The target was a bacterial protein annotated as containing an immunity MXAN-0049 domain, and the sequence used may represent just one domain of it.

Target sequence: MYFELEVEIGQKYGVIEWPTVPDGVFGFQASDLITVSVPEPVVFLVDNTGEHPPIDFVTSFMPVFSNRLVDAFRRAGVDNMQTFKAFLKNPVTGETWDSYQVVNVLGKIACADLVNSVYEGPDGMDYEFEELVIDTDRANGALLFRLAESHGMIIVNNSVLDYMYDKDDDPIFDGVDFIPIKSTHSI

The binding site spanned several strands and loops, offering a mixture of acidic side chains, aromatic rings and prolines. The binder was a minibinder of 68 residues.

Starting sequence: MDIFAGYTPEERRKGEIKQKLYQIIFIAFQSKRQVRRLKDKMSEEDANRLLSILSEVDRAAKELLKEV

In the starting model, the binder's N-terminal loop rested against target T20, V21, P22 and P39. Its first helix ran past target W18 and F61 toward the acidic strand residues E4, E6, E128 and E130, while its second helix approached target D123. All structures and binding changes described here were computed, and none was measured. Each mutant was built on the best design so far, called the working design, and compared with it. Mutations always refer to the binder.

## Mutant 1: L38M

L38M was predicted to bind about as well as the starting design, which was kept. Binder L38, on the first helix, had rested against target I9, whereas methionine found no lasting partner. That small hydrophobic contact therefore seemed to contribute little.

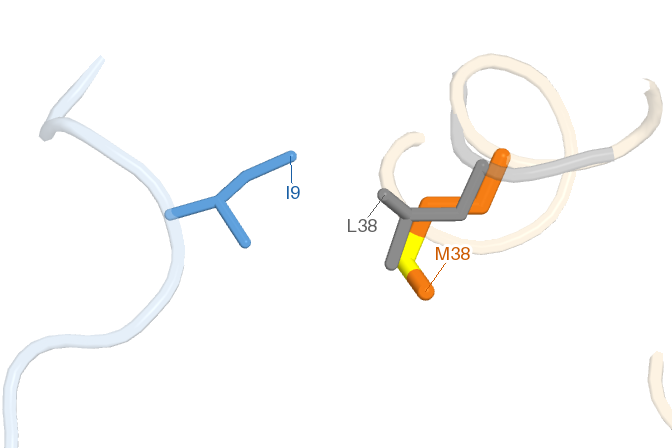
L38M beside target I9, with the old side chain in gray, the new one in orange and the target residue in blue. The close-ups each come from a single predicted structure, whose polar contacts are dashed; the description keeps to bonds found in a majority of the models.

## Mutant 2: Q23E

After Q23E, modelled binding was better, and this mutant became the working design. Glutamate has nearly the shape of glutamine, and it lay against the same target rings, W18 and F61. The differences appeared elsewhere: binder Y22 gained a hydrogen bond to target D23, and binder M1 and I25 reached target P39 and F28, respectively. Binder Q19 lost its hydrogen bond to the backbone of target V21. The helix may have settled more favorably, although the contacts did not reveal why a negative charge would help here.

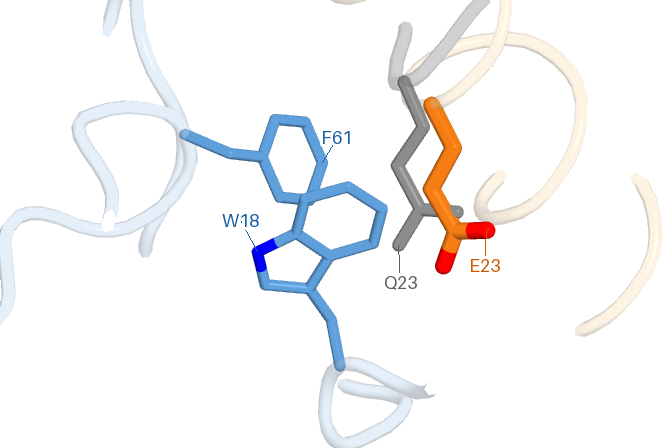
Q23E with target W18 and F61.

## Mutant 3: F4M/E16M/Q19H/Y22R

F4M/E16M/Q19H/Y22R was expected to leave the binder less able to bind, and it was dropped. Binder M4 and H19 both lost their predecessors' contact with target T20, though M16 retained it. Binder R22 replaced a hydrogen bond to target D23 with a salt bridge. Looser packing around target T20 may have outweighed that new charge pair, but no single mutation could be blamed.

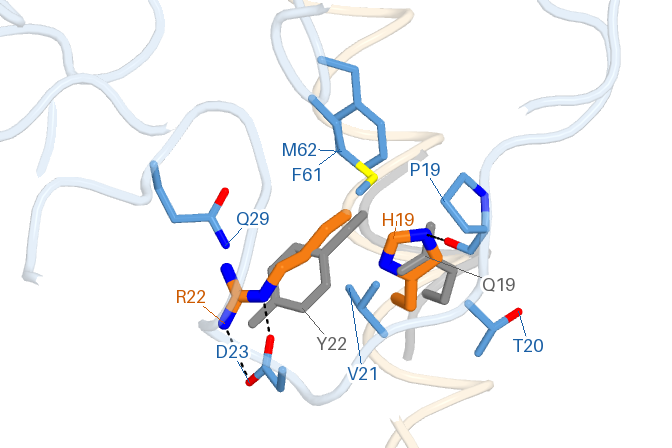
Q19H and Y22R among target residues including P19, T20, D23 and F61.

## Mutant 4: F4Y/Q19L/Y22F/K32F

The predicted effect of F4Y/Q19L/Y22F/K32F was much weaker binding, so the working design stood. The binder could not be placed reliably, leaving its new contacts unknown. Previously, binder Q19 had hydrogen-bonded to the backbone of target P19, Y22 had done so to target D23, and K32 had formed a salt bridge with target E128. Their nonpolar replacements could make none of these side-chain bonds, a plausible but unproven cause.

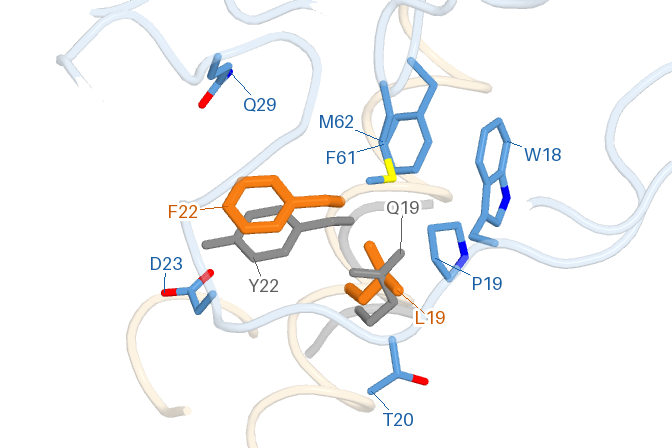
Q19L and Y22F with target residues including P19, T20, D23 and F61.

## Mutant 5: F4H

The computed affinity of F4H declined, and phenylalanine stayed. From the N-terminal loop, binder F4 had covered target T20, V21 and P22, but histidine made no consistent contact. The hydrogen bond from binder Y22 to target D23 also disappeared. A smaller, more polar ring was probably a poor match for this largely nonpolar patch.

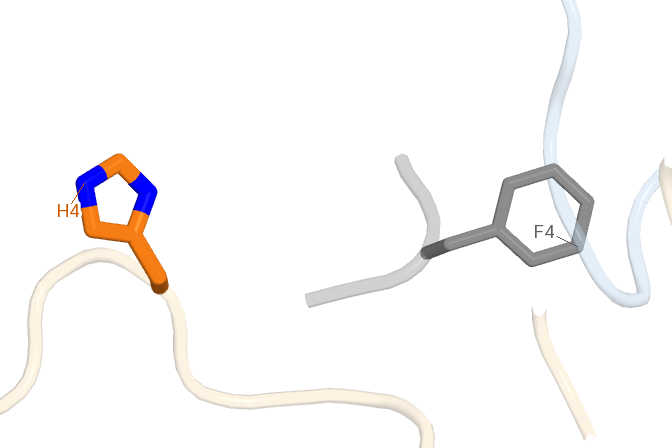
F4H, with the old binder overlaid on the new pose and no target residue near enough to draw.

## Mutant 6: I3Y

I3Y seemed to help predicted binding and joined the working design. Tyrosine preserved the contacts that isoleucine had made from the loop to target V21, P22 and P39, and added a hydrogen bond to the backbone of P39. Aromatic rings sit well against prolines, so tyrosine probably supplied a polar anchor without sacrificing packing.

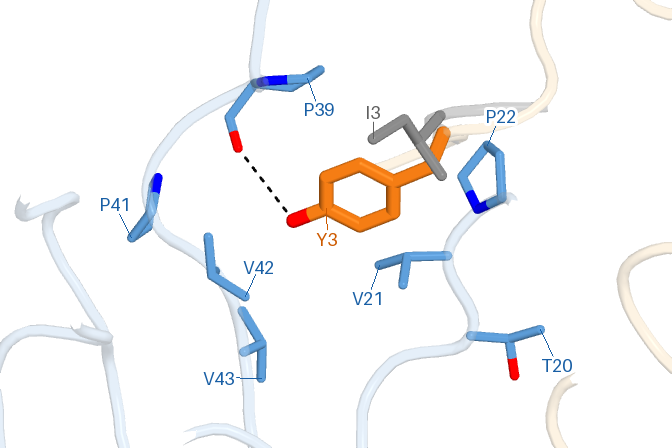
I3Y among target residues including V21, P22, P39 and P41.

## Mutant 7: E23Q

The reversion E23Q was predicted to bind worse than the working design, so glutamate remained. Position 23 again touched target W18 and F61 with either side chain. However, binder Q19 lost both its hydrogen bond to the backbone of target P19 and its contact with target F61. This supported the idea that glutamate acted indirectly, through the seating of neighboring residues.

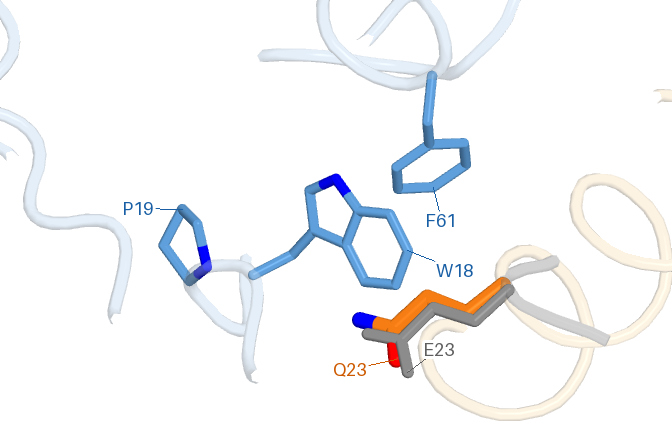
E23Q with target W18, P19 and F61.

## Mutant 8: L38V

Modelled binding after L38V was on par with that of the working design, and leucine was retained. The shorter valine only grazed target I9, against which leucine had packed. As with methionine, giving up this contact had no evident cost.

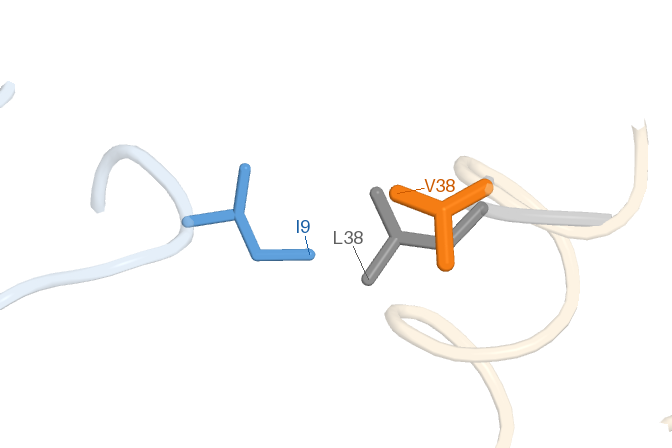
L38V with target I9.

## Mutant 9: K18H

K18H was expected to leave the binder about as able to bind as before, and it was not adopted. On the first helix, binder K18 had formed a salt bridge with target D23. Histidine stayed against the same aspartate and hydrogen-bonded to it, suggesting that a polar partner could stand in for a full positive charge here.

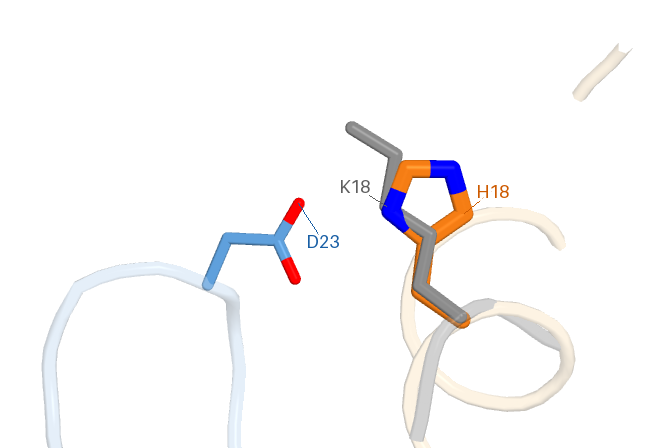
K18H with target D23.

## Mutant 10: K14R/Y22P/F26H/R36Y

K14R/Y22P/F26H/R36Y weakened predicted binding and was set aside. Binder P22 lost the hydrogen bond to target D23, and proline also tends to disrupt helices. Binder H26 gained hydrogen bonds to target S60 and the F61 backbone but gave up packing against target W18 and F28. Binder Y36 traded a salt bridge with target E128 for a hydrogen bond, while position 14 had no stable contact either way. With so many possible costs, the cause remained unresolved.

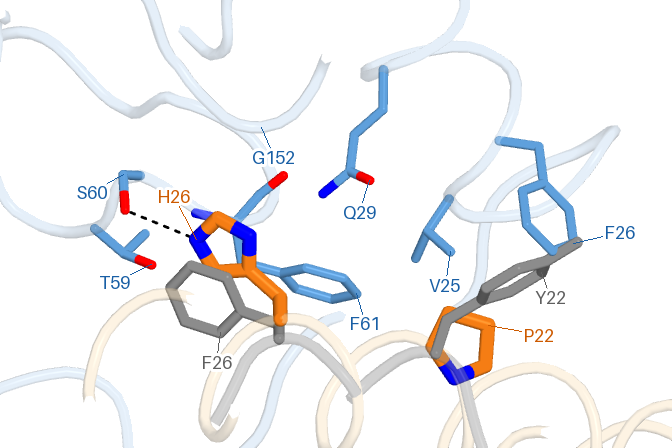
F26H and Y22P with target residues including Q29, S60 and F61.

## Mutant 11: F26I

Computed affinity fell sharply with F26I, which was rejected. Binder F26 had reached from the first helix to target W18, F28, S60 and F61, and of these isoleucine touched only F61. Nearby binder Q19 and K18's helical neighbor Y22 lost their own contacts with target F61 too. Hydrophobicity alone was apparently insufficient, and the branched side chain may have fitted poorly where a flat ring had lain.

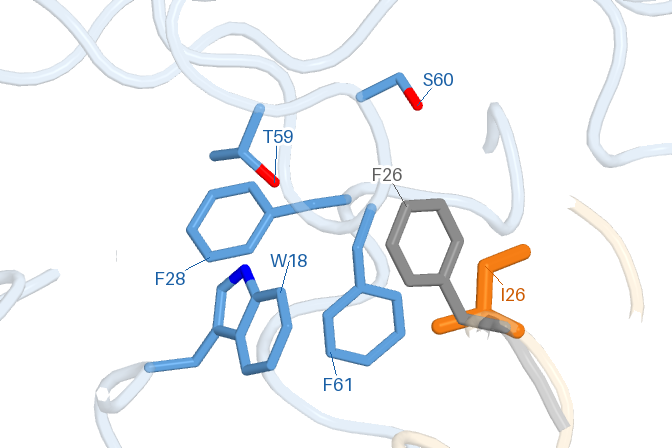
F26I with target W18, F28, T59, S60 and F61.

## Mutant 12: E23D

E23D seemed to hurt predicted binding badly, and glutamate was kept. Binder E23 had lain against target W18 and F61, but the mutant gave no trustworthy arrangement to compare. Aspartate carries the same charge on a shorter side chain and favors helices less. Reach or helix stability may therefore have mattered alongside charge.

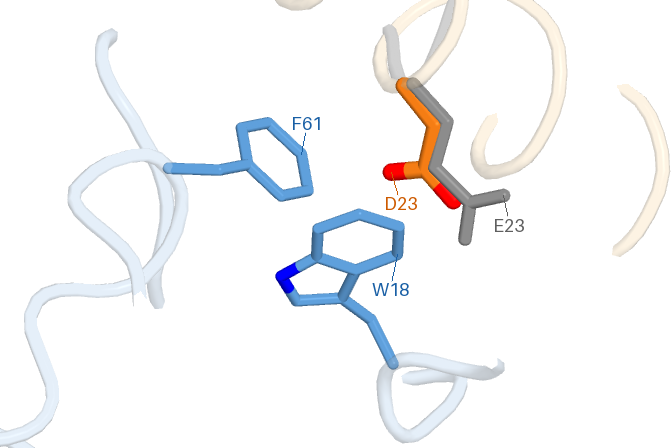
E23D with target W18 and F61.

## Mutant 13: M1P/Y22K/F29W/V57I

M1P/Y22K/F29W/V57I was predicted to bind better, and all four mutations entered the working design. Binder P1 kept contact with target P39 and exchanged target E40 for P41. Binder K22 formed a salt bridge with target D23 in place of a hydrogen bond, while still leaning on target F61. The larger ring of binder W29 covered target G152 and M153, where phenylalanine had touched F28 and G152. Position 57, on the second helix, had no lasting target contact before or after.

Elsewhere, binder Y3 reached target F26, and binder I27 reached target W18. Both the charge pair and the rearranged packing could have helped, but the gain belonged to the combination.

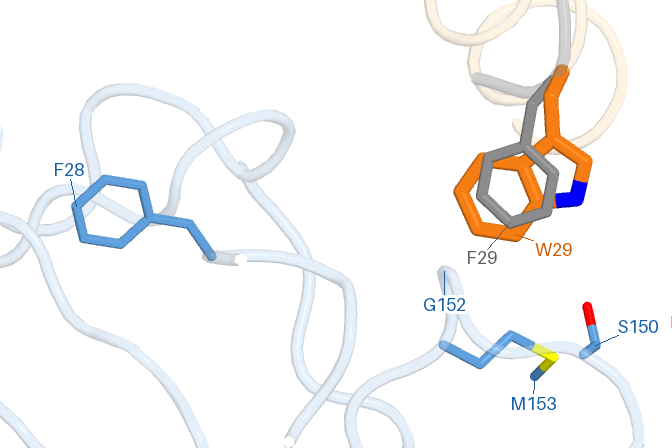
F29W with target F28, S150, G152 and M153.

## Mutant 14: F4Q

Modelled binding after F4Q was far worse, and the mutation was discarded. Glutamine merely brushed target T20, whereas phenylalanine had covered T20, V21 and P22. Binder Y3, Y7 and E16 also lost contacts with target F26, P22 and T20, respectively. Together with F4H, this suggested that the nonpolar ring held the surrounding part of the binder against the target loop.

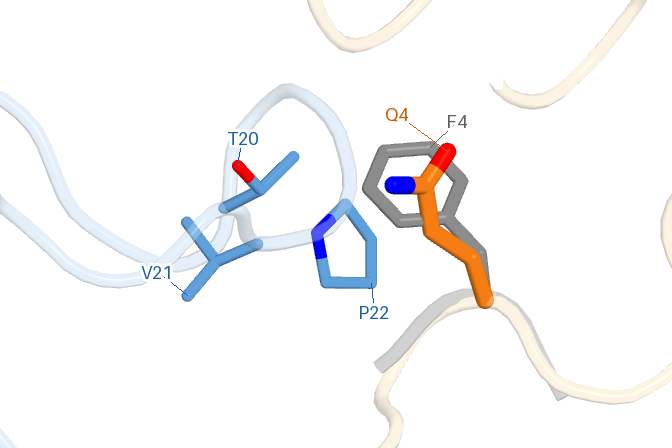
F4Q with target T20, V21 and P22.

## Mutant 15: F26A

F26A was expected to reduce the binder's ability to bind, so the ring stayed. In this working design, binder F26 had touched target S60 and F61, and alanine retained only F61, probably leaving space unfilled. The setback was milder than with isoleucine. A poorly shaped side chain may cost more than a small one, although the two were tested in different working designs.

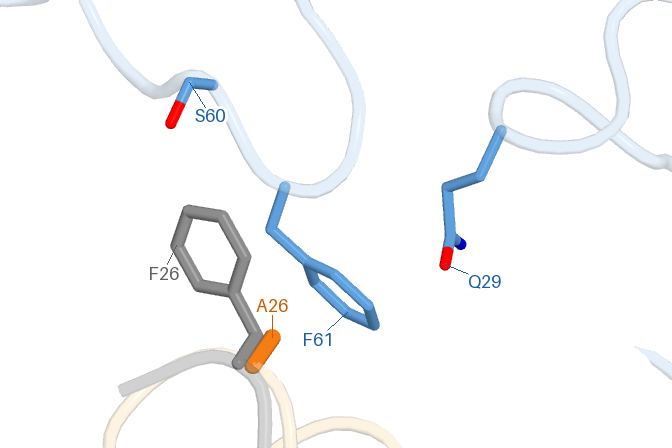
F26A with target Q29, S60 and F61.

## Mutant 16: R36E

The predicted effect of R36E was a large loss of binding, and it was not carried forward. Binder R36 had lain against target E128 and E130, forming a salt bridge with E128. Glutamate held on to neither, the binder shifted, and contacts as distant as that of binder Y3 with target F26 were lost. Repulsion from the acidic strand was the likely explanation.

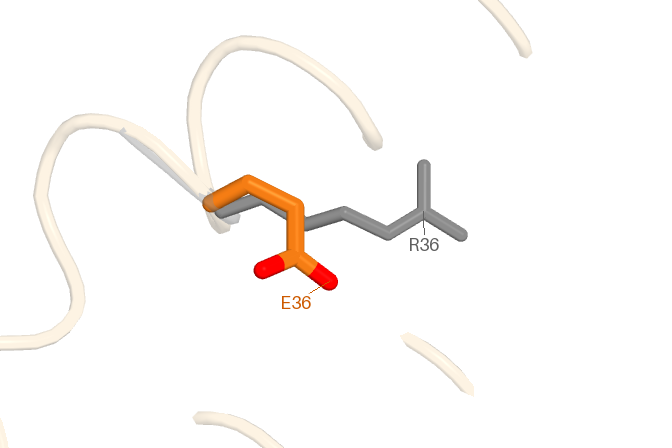
R36E, with the old binder overlaid on the new pose and no target residue close enough to show.

## Mutant 17: K22A/Q34M/R36I/R37Q

Computed affinity declined with K22A/Q34M/R36I/R37Q, leaving the working design unchanged. Binder positions 22, 36 and 37 lost their salt bridges to target D23, E128 and D177, respectively. Binder Q37 gained a hydrogen bond to target E6, and M34 touched target I9 as glutamine had. Removing positive charge from an acidic interface plausibly caused the decline, though the individual costs could not be separated.

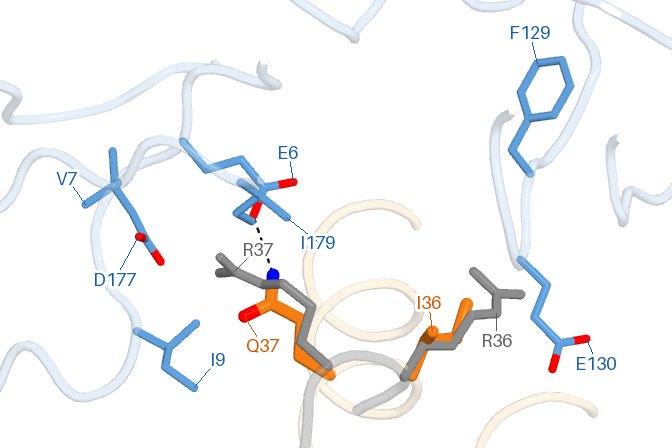
R37Q and R36I with target residues including E6, E130, D177 and I179.

## Mutant 18: K22Y/E23Q/W29M/R36Y

K22Y/E23Q/W29M/R36Y seemed to hurt modelled binding and was dropped. The tyrosines at binder positions 22 and 36 still touched the target, but the salt bridges to target D23 and E128 were gone. Binder M29 scarcely reached target G152 and lost M153. Binder Q23 kept its contacts with target W18 and F61, yet this reversion had already been unfavorable alone, so the lost salt bridges need not have been the whole explanation.

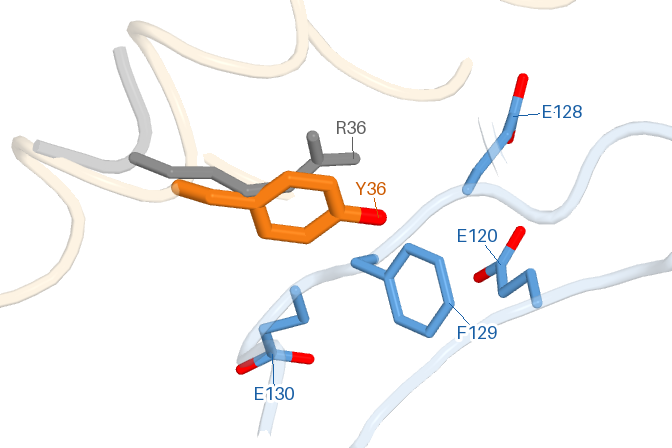
R36Y with target E120, E128, F129 and E130.

## The resulting design

The best design overall was mutant 13, which carried M1P/I3Y/Y22K/Q23E/F29W/V57I relative to the start. It was predicted to bind far better than the starting design, and its interface was modelled with confidence.

Final sequence: PDYFAGYTPEERRKGEIKQKLKEIIFIAWQSKRQVRRLKDKMSEEDANRLLSILSEIDRAAKELLKEV

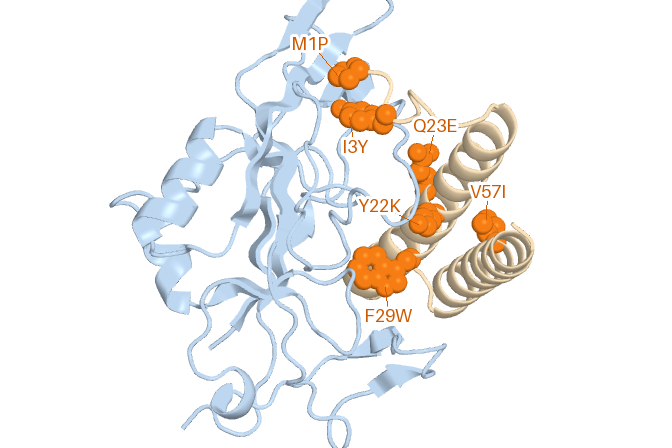
The final complex, with the target in pale blue, the binder in pale orange and side chains that differ from the start as orange spheres.

## What the predictions favored

The predictions favored aromatic anchors against the target's loops. At binder position 3, tyrosine combined packing with a hydrogen bond to the backbone of target P39. Phenylalanine was preferred at position 4, against target T20, V21 and P22, and at position 26, against target S60 and F61. Position 23, beside target W18 and F61, did best with glutamate, and even its close relatives glutamine and aspartate fell short.

Opposite the target's acidic residues, the predictions generally favored positive side chains, most clearly binder R36 beside target E128. Binder K22 and R37 paired with target D23 and D177, and W29 covered target G152 and M153, but these positions were only tested in combinations. Binder position 18 tolerated histidine, and position 38 tolerated methionine or valine.

The changes to avoid, by these predictions, were polar replacements for binder F4, small or branched replacements for binder F26, shortening or neutralizing E23, a negative charge at position 36, and removing several salt bridges or hydrogen bonds at once.